Substitutions in a minibinder against a carboxy-lyase-like domain

The target was a Pseudomonadota protein containing a 3-octaprenyl-4-hydroxybenzoate carboxy-lyase-like C-terminal domain, with this sequence: MKQIPFETSLLHQLQAQFPTITDISVNSSGGVQVYLVIAMKPRYEGEARHAILAAMASNLHPKWVIAVDPDIDIRSSAEVEWAQSFRVKPSEDVFVVDRTATAPLDPYTDGAFSSSVGIDATKPFGVEFPDVAEVPGWRDFDLPEIDKR

The starting design was a 70-residue minibinder: SMNEEEAEREIRRKEAYISLYEGVIEILRQDIDSGKLSKEAEKNARAIMATAASHIDDYRRQIAEIRAAQ

The two are predicted to dock like this:
Amino acid sequence: MKQIPFETSLLHQLQAQFPTITDISVNSSGGVQVYLVIAMKPRYEGEARHAILAAMASNLHPKWVIAVDPDIDIRSSAEVEWAQSFRVKPSEDVFVVDRTATAPLDPYTDGAFSSSVGIDATKPFGVEFPDVAEVPGWRDFDLPEIDKR
Amino acid sequence: SMNEEEAEREIRRKEAYISLYEGVIEILRQDIDSGKLSKEAEKNARAIMATAASHIDDYRRQIAEIRAAQ
């Protein structure tokens, strides 16, 4: 049982350094731990970037690490995708650590180095920015009902 | 014990983990050297760097143990 106990252990480890982390979610399809989402409220500019780097330096070795604000349900792919679409400036909020290893079942690590991606999808620090509730209709996306006529 | 082919794969995998940790340290070193971090941010960056360095030391020991067993 690698996902649930490892999630709890990693959450505790990260919260010791970043006390405003509220939750994490690990996508572990078939034992591959390549996708990590962190919910946190940054206390200073760059804290989400630092939390992402701390997660990359963990024993999880994630390929993708995305940080989001606490208003995002990290277990909803639609909400995480929304945060990446509306709270990420790609030239500033996406970074790559090259020549890394990821999980053993990642096809890009079969005898070769790969890379890891960090995405800061938290609101810009110190700037008033729209909450998710200010975007009409998107919270109903989990079970879309396109037309009831 | 581990055969030579298995040992080589394990060593190469651990070297890739070391490379990950070295990359994390380098990014954080650049952040500190920028002069833009608050005292709290720098303290956290240095703590992450120390954790990464500890993992590098652990993996180097594991590699040495594998090589000695060959």

The site centred on a target helix bearing Arg49, His50, Leu53, Met56 and Ala57. The binder's first helix lay against it and reached on to the target's His61, Arg99 to Ala101, and Phe113. The binder's second helix met the target's Phe18, Arg43 and Tyr44. All structures and outcomes here were computed, and none was confirmed by experiment.

The first candidate put tryptophan in place of the binder's Asn44 and was predicted to bind far more loosely than the starting design. The asparagine had made a hydrogen bond to the target's Tyr44, whereas the tryptophan only grazed that residue and the target's Gln17 and Arg43. The large ring apparently gave up a polar contact without finding a surface to settle on.

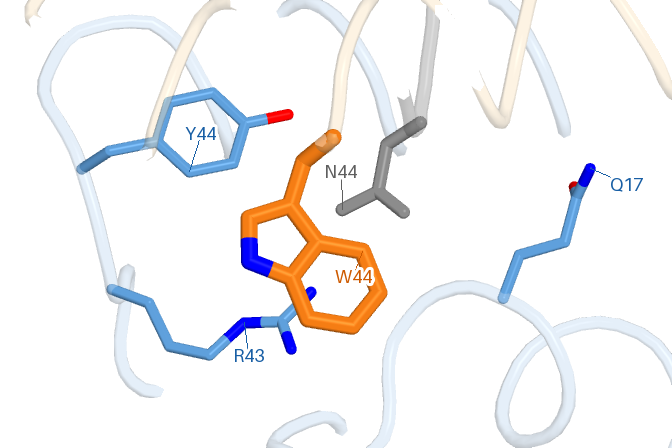
Tryptophan in place of the binder's Asn44 is shown near the target's Gln17, Arg43 and Tyr44, with the old side chain gray, the new one orange and the target's residues blue. Each close-up shows one of several predicted models, with close polar atoms joined by dashes; the text counts only contacts that most of the models share.

Serine in place of Glu15, aspartate in place of Ala41 and glycine in place of Ala45 were together predicted to make a poorer binder than the starting design. Asp41 added a hydrogen bond to the target's Tyr44, but positions 15 and 45 lost their light touches on the target's Phe113 and His50. The binder's Glu40 also lost its salt bridge to the target's Arg43, and Ser19 its hydrogen bond to the backbone of the target's Arg99.

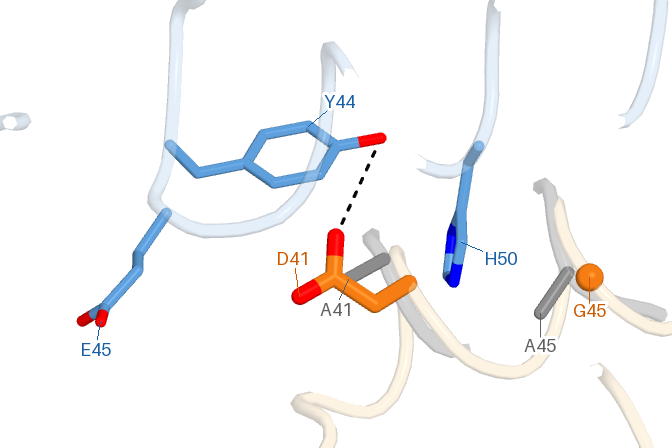
Aspartate and glycine in place of the binder's Ala41 and Ala45 are shown with the target's Tyr44, Glu45 and His50.

The binder bearing tryptophan in place of Leu20, tyrosine in place of Ile27 and phenylalanine in place of Ala47 underperformed the starting design in the prediction. Leu20 had rested on the target's Met56 and Thr100, while Trp20 bonded to the Met56 backbone and reached His61, Pro62 and Arg99. Tyr27 kept the contact with the target's Leu53 and added a hydrogen bond to Arg49, and Phe47 lay against the target's Gln17. However, the binder's Ala16 and Tyr17 both came away from the target's Ala101, suggesting that the added bulk shifted the first helix.

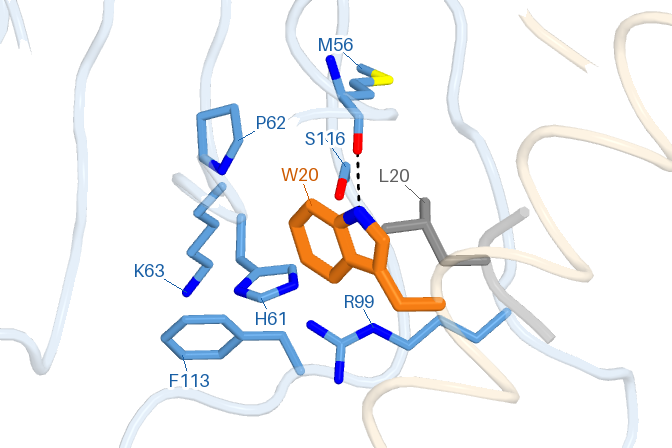
Tryptophan in place of the binder's Leu20 is shown among target residues including Met56, His61, Pro62 and Arg99.

With asparagine in place of Tyr17, glutamate in place of Ala41 and arginine in place of Ala47, the next candidate was modelled as a looser binder than the starting design. Tyr17 had spanned the target's His61 and Ala101, but the shorter asparagine reached only His61, to which it made a hydrogen bond. Glu41 stayed against the target's Tyr44, and Arg47 leaned on Gln17. The binder's Ala16 and Leu20 lost contact with the target's Ala101 and Thr100, so reduced packing on that stretch may have contributed.

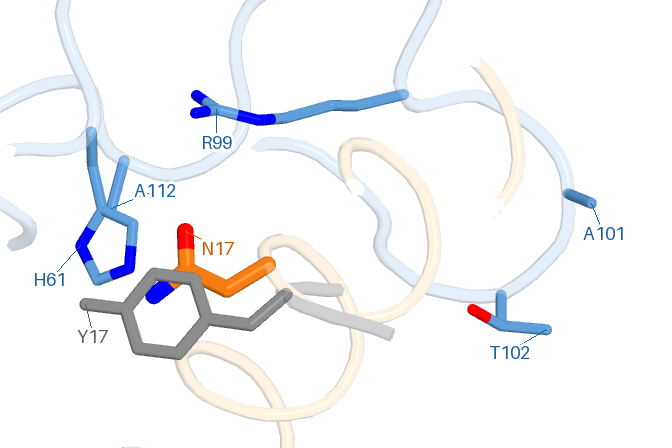
Asparagine in place of the binder's Tyr17 is shown with target residues including His61, Arg99 and Ala101.

Threonine in place of Ser19, asparagine in place of Asp31 and threonine in place of Ala41 were predicted to leave a far poorer binder than the starting design. The model could not place it reliably, so its contacts were unknown. Asp31 had formed a salt bridge with the target's Arg49 and a hydrogen bond to His50. A neutral amide cannot supply that charge, which is one plausible cause, although the substitutions were not separated.

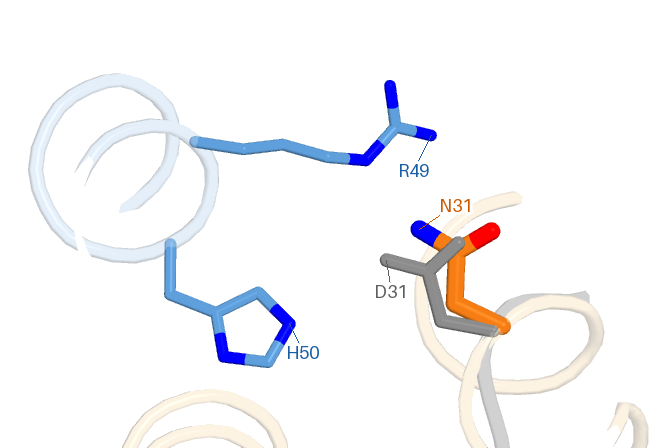
Asparagine in place of the binder's Asp31 is shown near the target's Arg49 and His50, with the variant laid onto the earlier design's pose.

The binder bearing leucine in place of Ala52 was predicted to outperform the starting design. On the second helix, the alanine had scarcely reached the target's Ala57, and the leucine now packed against it. A longer nonpolar side chain probably closed a gap over this small hydrophobic residue, even though the binder's Tyr21 lost a hydrogen bond to the target's His61 and Ile48 lost some packing. This candidate became the best design so far.

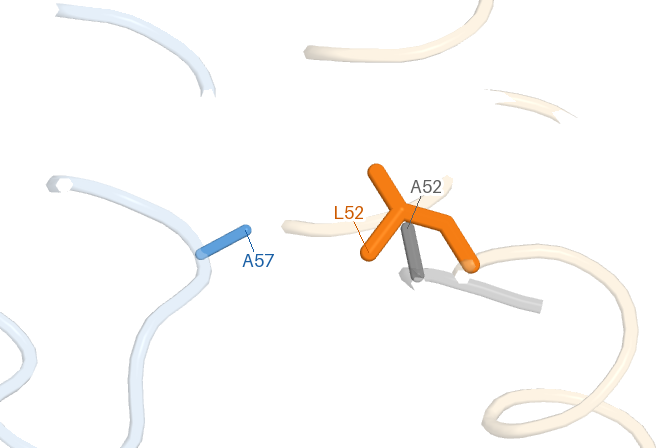
Leucine in place of the binder's Ala52 is shown beside the target's Ala57.

Aspartate in place of the binder's Asn44 gave looser predicted binding than the best design so far. It kept the hydrogen bond to the target's Tyr44, gained a salt bridge with Arg43 and made a backbone hydrogen bond with Gln17. It also brought a negative charge close to the target's Glu47, and that repulsion may have outweighed the new bonds.

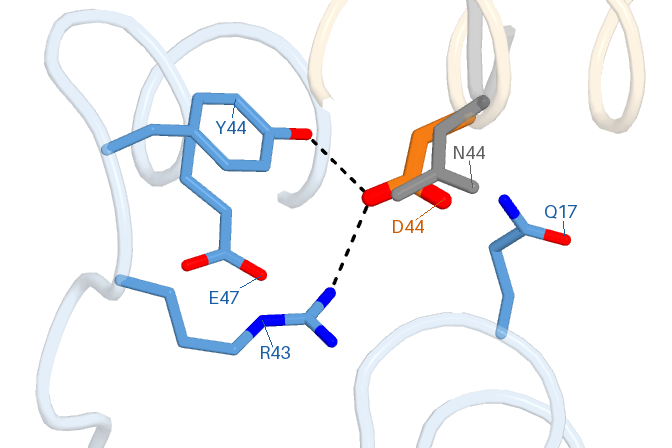
Aspartate in place of the binder's Asn44 is shown with the target's Gln17, Arg43, Tyr44 and Glu47.

Against the best design so far, isoleucine in place of Ala16, phenylalanine in place of Ser19 and leucine in place of Ala41 were predicted to make a poorer binder. Ala16 and Ser19 had both sat against the target's Phe113, and neither larger replacement did. Ile16 met the target's Thr109 and Ala112, Phe19 lay on Arg99 without the serine's hydrogen bond, and Leu41 moved from Tyr44 to Gly46, Glu47 and His50. These closely fitted positions seemed to have little room for bulk.

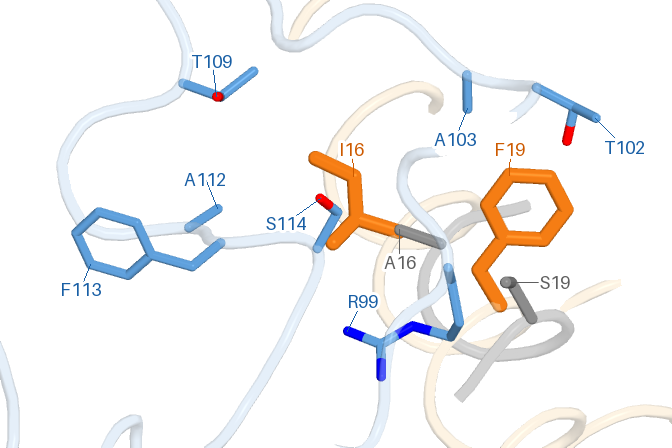
Isoleucine and phenylalanine in place of the binder's Ala16 and Ser19 are shown with target residues including Arg99, Thr109, Ala112 and Phe113.

The binder bearing asparagine in place of Tyr21, glutamate in place of Asp31 and asparagine in place of His55 outperformed the best design so far in the prediction. Asn21 only brushed the target's Ala57, where the tyrosine had packed, and Asn55 touched it lightly too. Glu31 kept the hydrogen bond to the target's His50 but showed no salt bridge in this model. The binder's Leu20 gained contact with Ala57 and Ile48 with His50, while Leu28 came off the target helix. These mixed changes did not clearly explain the gain, and all three substitutions were carried forward.

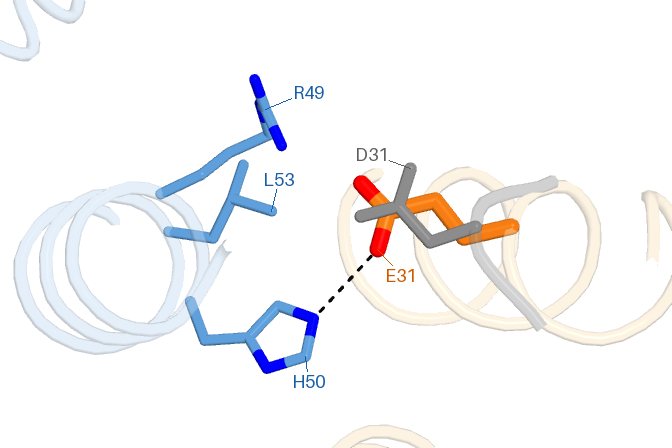
Glutamate in place of the binder's Asp31 is shown with the target's Arg49, His50 and Leu53.

Phenylalanine in place of Glu40, threonine in place of Ala41 and tyrosine in place of Ile48 were expected to bind far more loosely than the best design so far. No dependable arrangement of the complex emerged. Glu40 and Ala41 had lain against the target's Tyr44, and Ile48 against Phe18 and His50, so larger side chains may have crowded the second helix off the target.

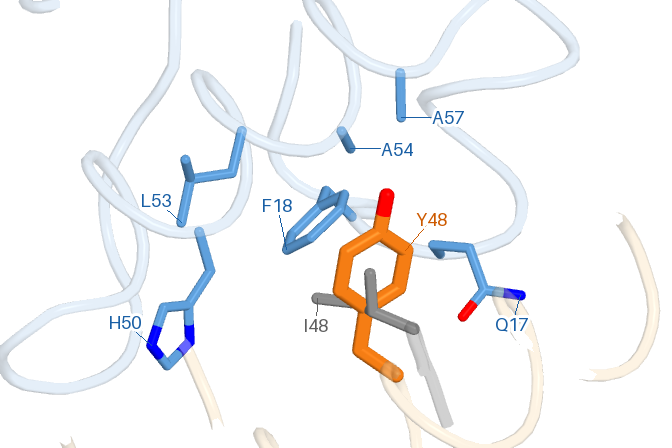
Tyrosine in place of the binder's Ile48 is shown with target residues including Gln17, Phe18, His50 and Ala54.

Asparagine in place of Glu40 and glycine in place of Ala47 were predicted to leave binding about unchanged from the best design so far. Asn40 gave up the glutamate's contact with the target's Tyr44, and Gly47 skimmed the target's Gln17 as the alanine had. Neither original side chain appeared essential, and the substitutions were not kept.

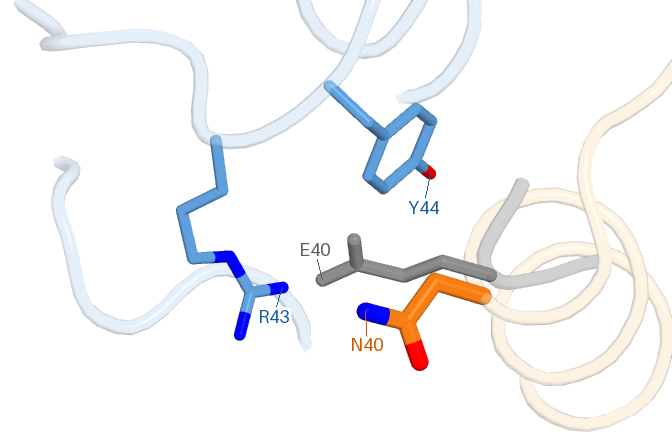
Asparagine in place of the binder's Glu40 is shown near the target's Arg43 and Tyr44.

The binder bearing leucine in place of Glu31 fell far below the best design so far in the prediction, and its position on the target was uncertain. Leucine can neither hydrogen bond to the target's His50, as the glutamate had, nor complement the positive charge of Arg49. Because this substitution came alone, it gave direct evidence that the model depended on position 31.

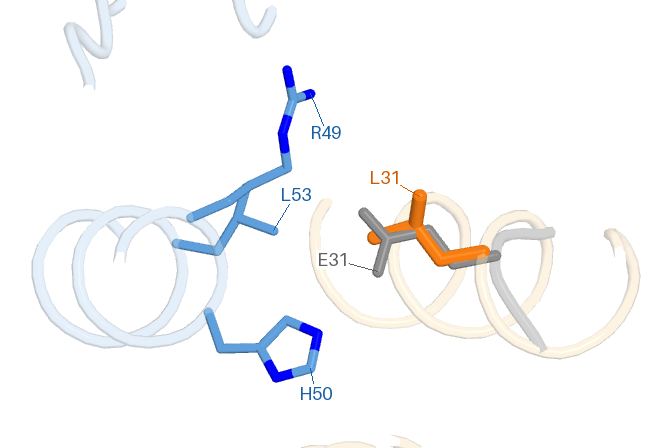
Leucine in place of the binder's Glu31 is shown near the target's Arg49, His50 and Leu53.

Threonine in place of Ser19 and glycine in place of Ala41 gave tighter predicted binding than the best design so far. Thr19 stayed against the target's Phe113, offering the ring an extra methyl group. Gly41 only lightly touched the target's Tyr44 and His50, while the binder's nearby Leu37 gained packing on His50. Removing the side chain may have let this end of the binder settle closer, which would fit the poorer results of every candidate with a larger residue at 41. Either substitution could have supplied the gain, and both were carried forward.

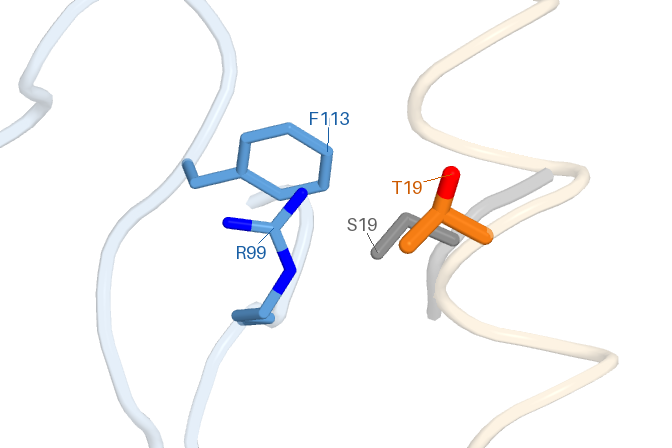
Threonine in place of the binder's Ser19 is shown with the target's Arg99 and Phe113.

Against the best design so far, aspartate in place of Glu31, alanine in place of Ser38 and glutamine in place of Glu40 were predicted to leave binding much the same. Glu31 had by now formed a salt bridge with the target's Arg49 alongside its hydrogen bond to His50, and aspartate preserved both. Positions 38 and 40 merely loosened their contact with the target's Tyr44. Either acid seemed to serve at 31, and the candidate was not adopted.

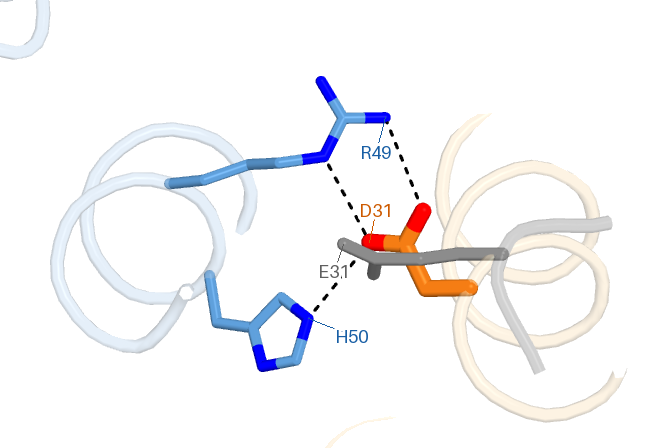
Aspartate in place of the binder's Glu31 is shown with the target's Arg49 and His50.

The binder bearing glutamate in place of Arg12 was predicted to perform like the best design so far. The arginine had hardly met the target's Ala112, and the glutamate packed against it. Reversing the charge probably mattered little because this edge position had no charged partner on the target. Arg12 was retained.

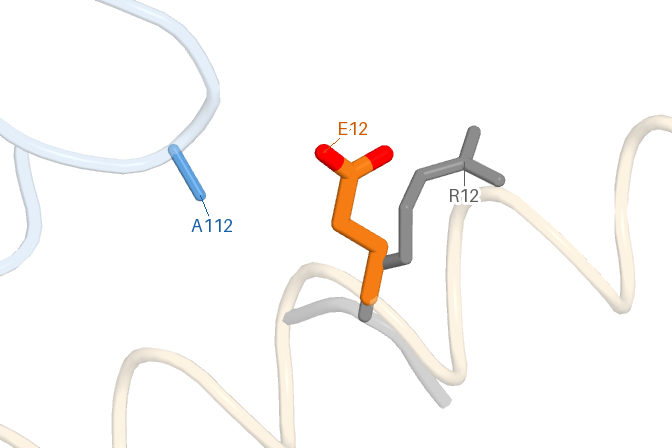
Glutamate in place of the binder's Arg12 is shown beside the target's Ala112.

Asparagine in place of Tyr17 and methionine in place of Glu31 gave far looser predicted binding than the best design so far. Asn17 again made a hydrogen bond to the target's His61 but lost the tyrosine's packing there and on Ala101. Met31 lay against the target's Arg49 and His50 with neither salt bridge nor hydrogen bond. Both losses may have counted, and the result agreed with those of the other uncharged residues at 31.

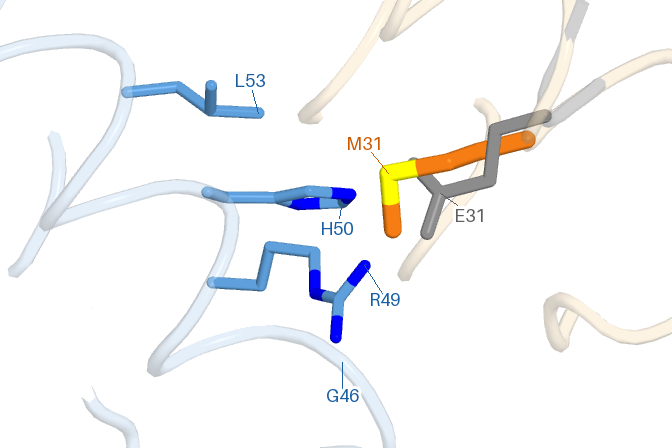
Methionine in place of the binder's Glu31 is shown with the target's Gly46, Arg49, His50 and Leu53.

Phenylalanine in place of Val24 was predicted to make a far poorer binder than the best design so far. The valine had rested on the target's Leu53, and the ring spread further to Met56, Ala57 and Val97. Meanwhile, the binder's Ile27 lost contact with Leu53 and Val97, and its Tyr59 lost a hydrogen bond to the target's Asn59. The ring probably acted as a wedge, gaining contacts at its neighbours' expense.

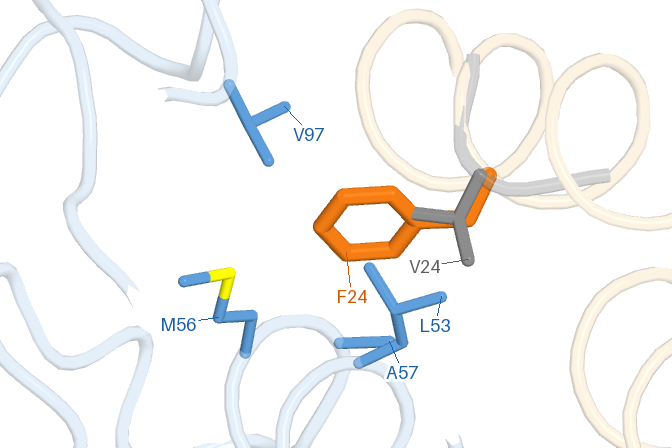
Phenylalanine in place of the binder's Val24 is shown with the target's Leu53, Met56, Ala57 and Val97.

The best design overall carried Thr19, Asn21, Glu31, Gly41, Leu52 and Asn55. It had a confidently modelled interface and was predicted to bind far better than the starting design.

Its sequence was: SMNEEEAEREIRRKEAYITLNEGVIEILRQEIDSGKLSKEGEKNARAIMATLASNIDDYRRQIAEIRAAQ

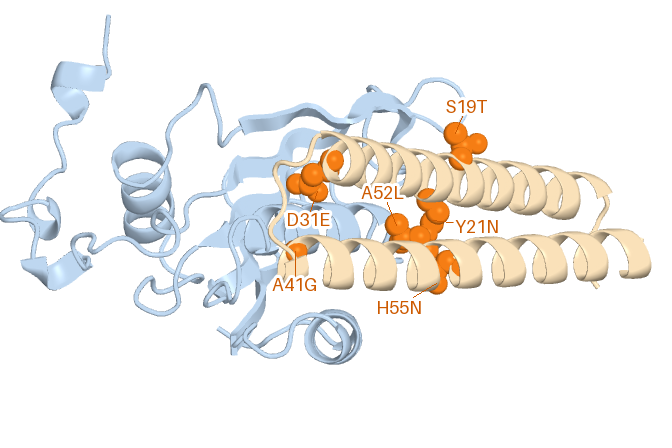
The whole final complex is shown with the target pale blue, the binder pale orange and the side chains that differ from the start as orange spheres.

For this target, the predictions most clearly favored an acid at binder position 31, either aspartate or glutamate, facing the target's Arg49 and His50. They also favored moderate aliphatic side chains along the target helix, with the binder's Val24 and Ile27 on Leu53, Leu20 on Ala57 and Thr100, Ile48 on Phe18 and His50, and leucine at 52, the only improvement isolated on its own. On weaker evidence from combined substitutions, they favored tyrosine at 17 across the target's His61 and Ala101, small residues at 16 and 19 against Phe113, and glycine at 41.

Binder position 44 did best as a neutral asparagine beside the target's Tyr44, while positions 12, 40 and 47 tolerated some change. The predictions argued against an uncharged residue at 31, a negative charge near the target's Glu47, and large rings at 24 or 44. Additional contacts repeatedly failed to help when they displaced packing already in place.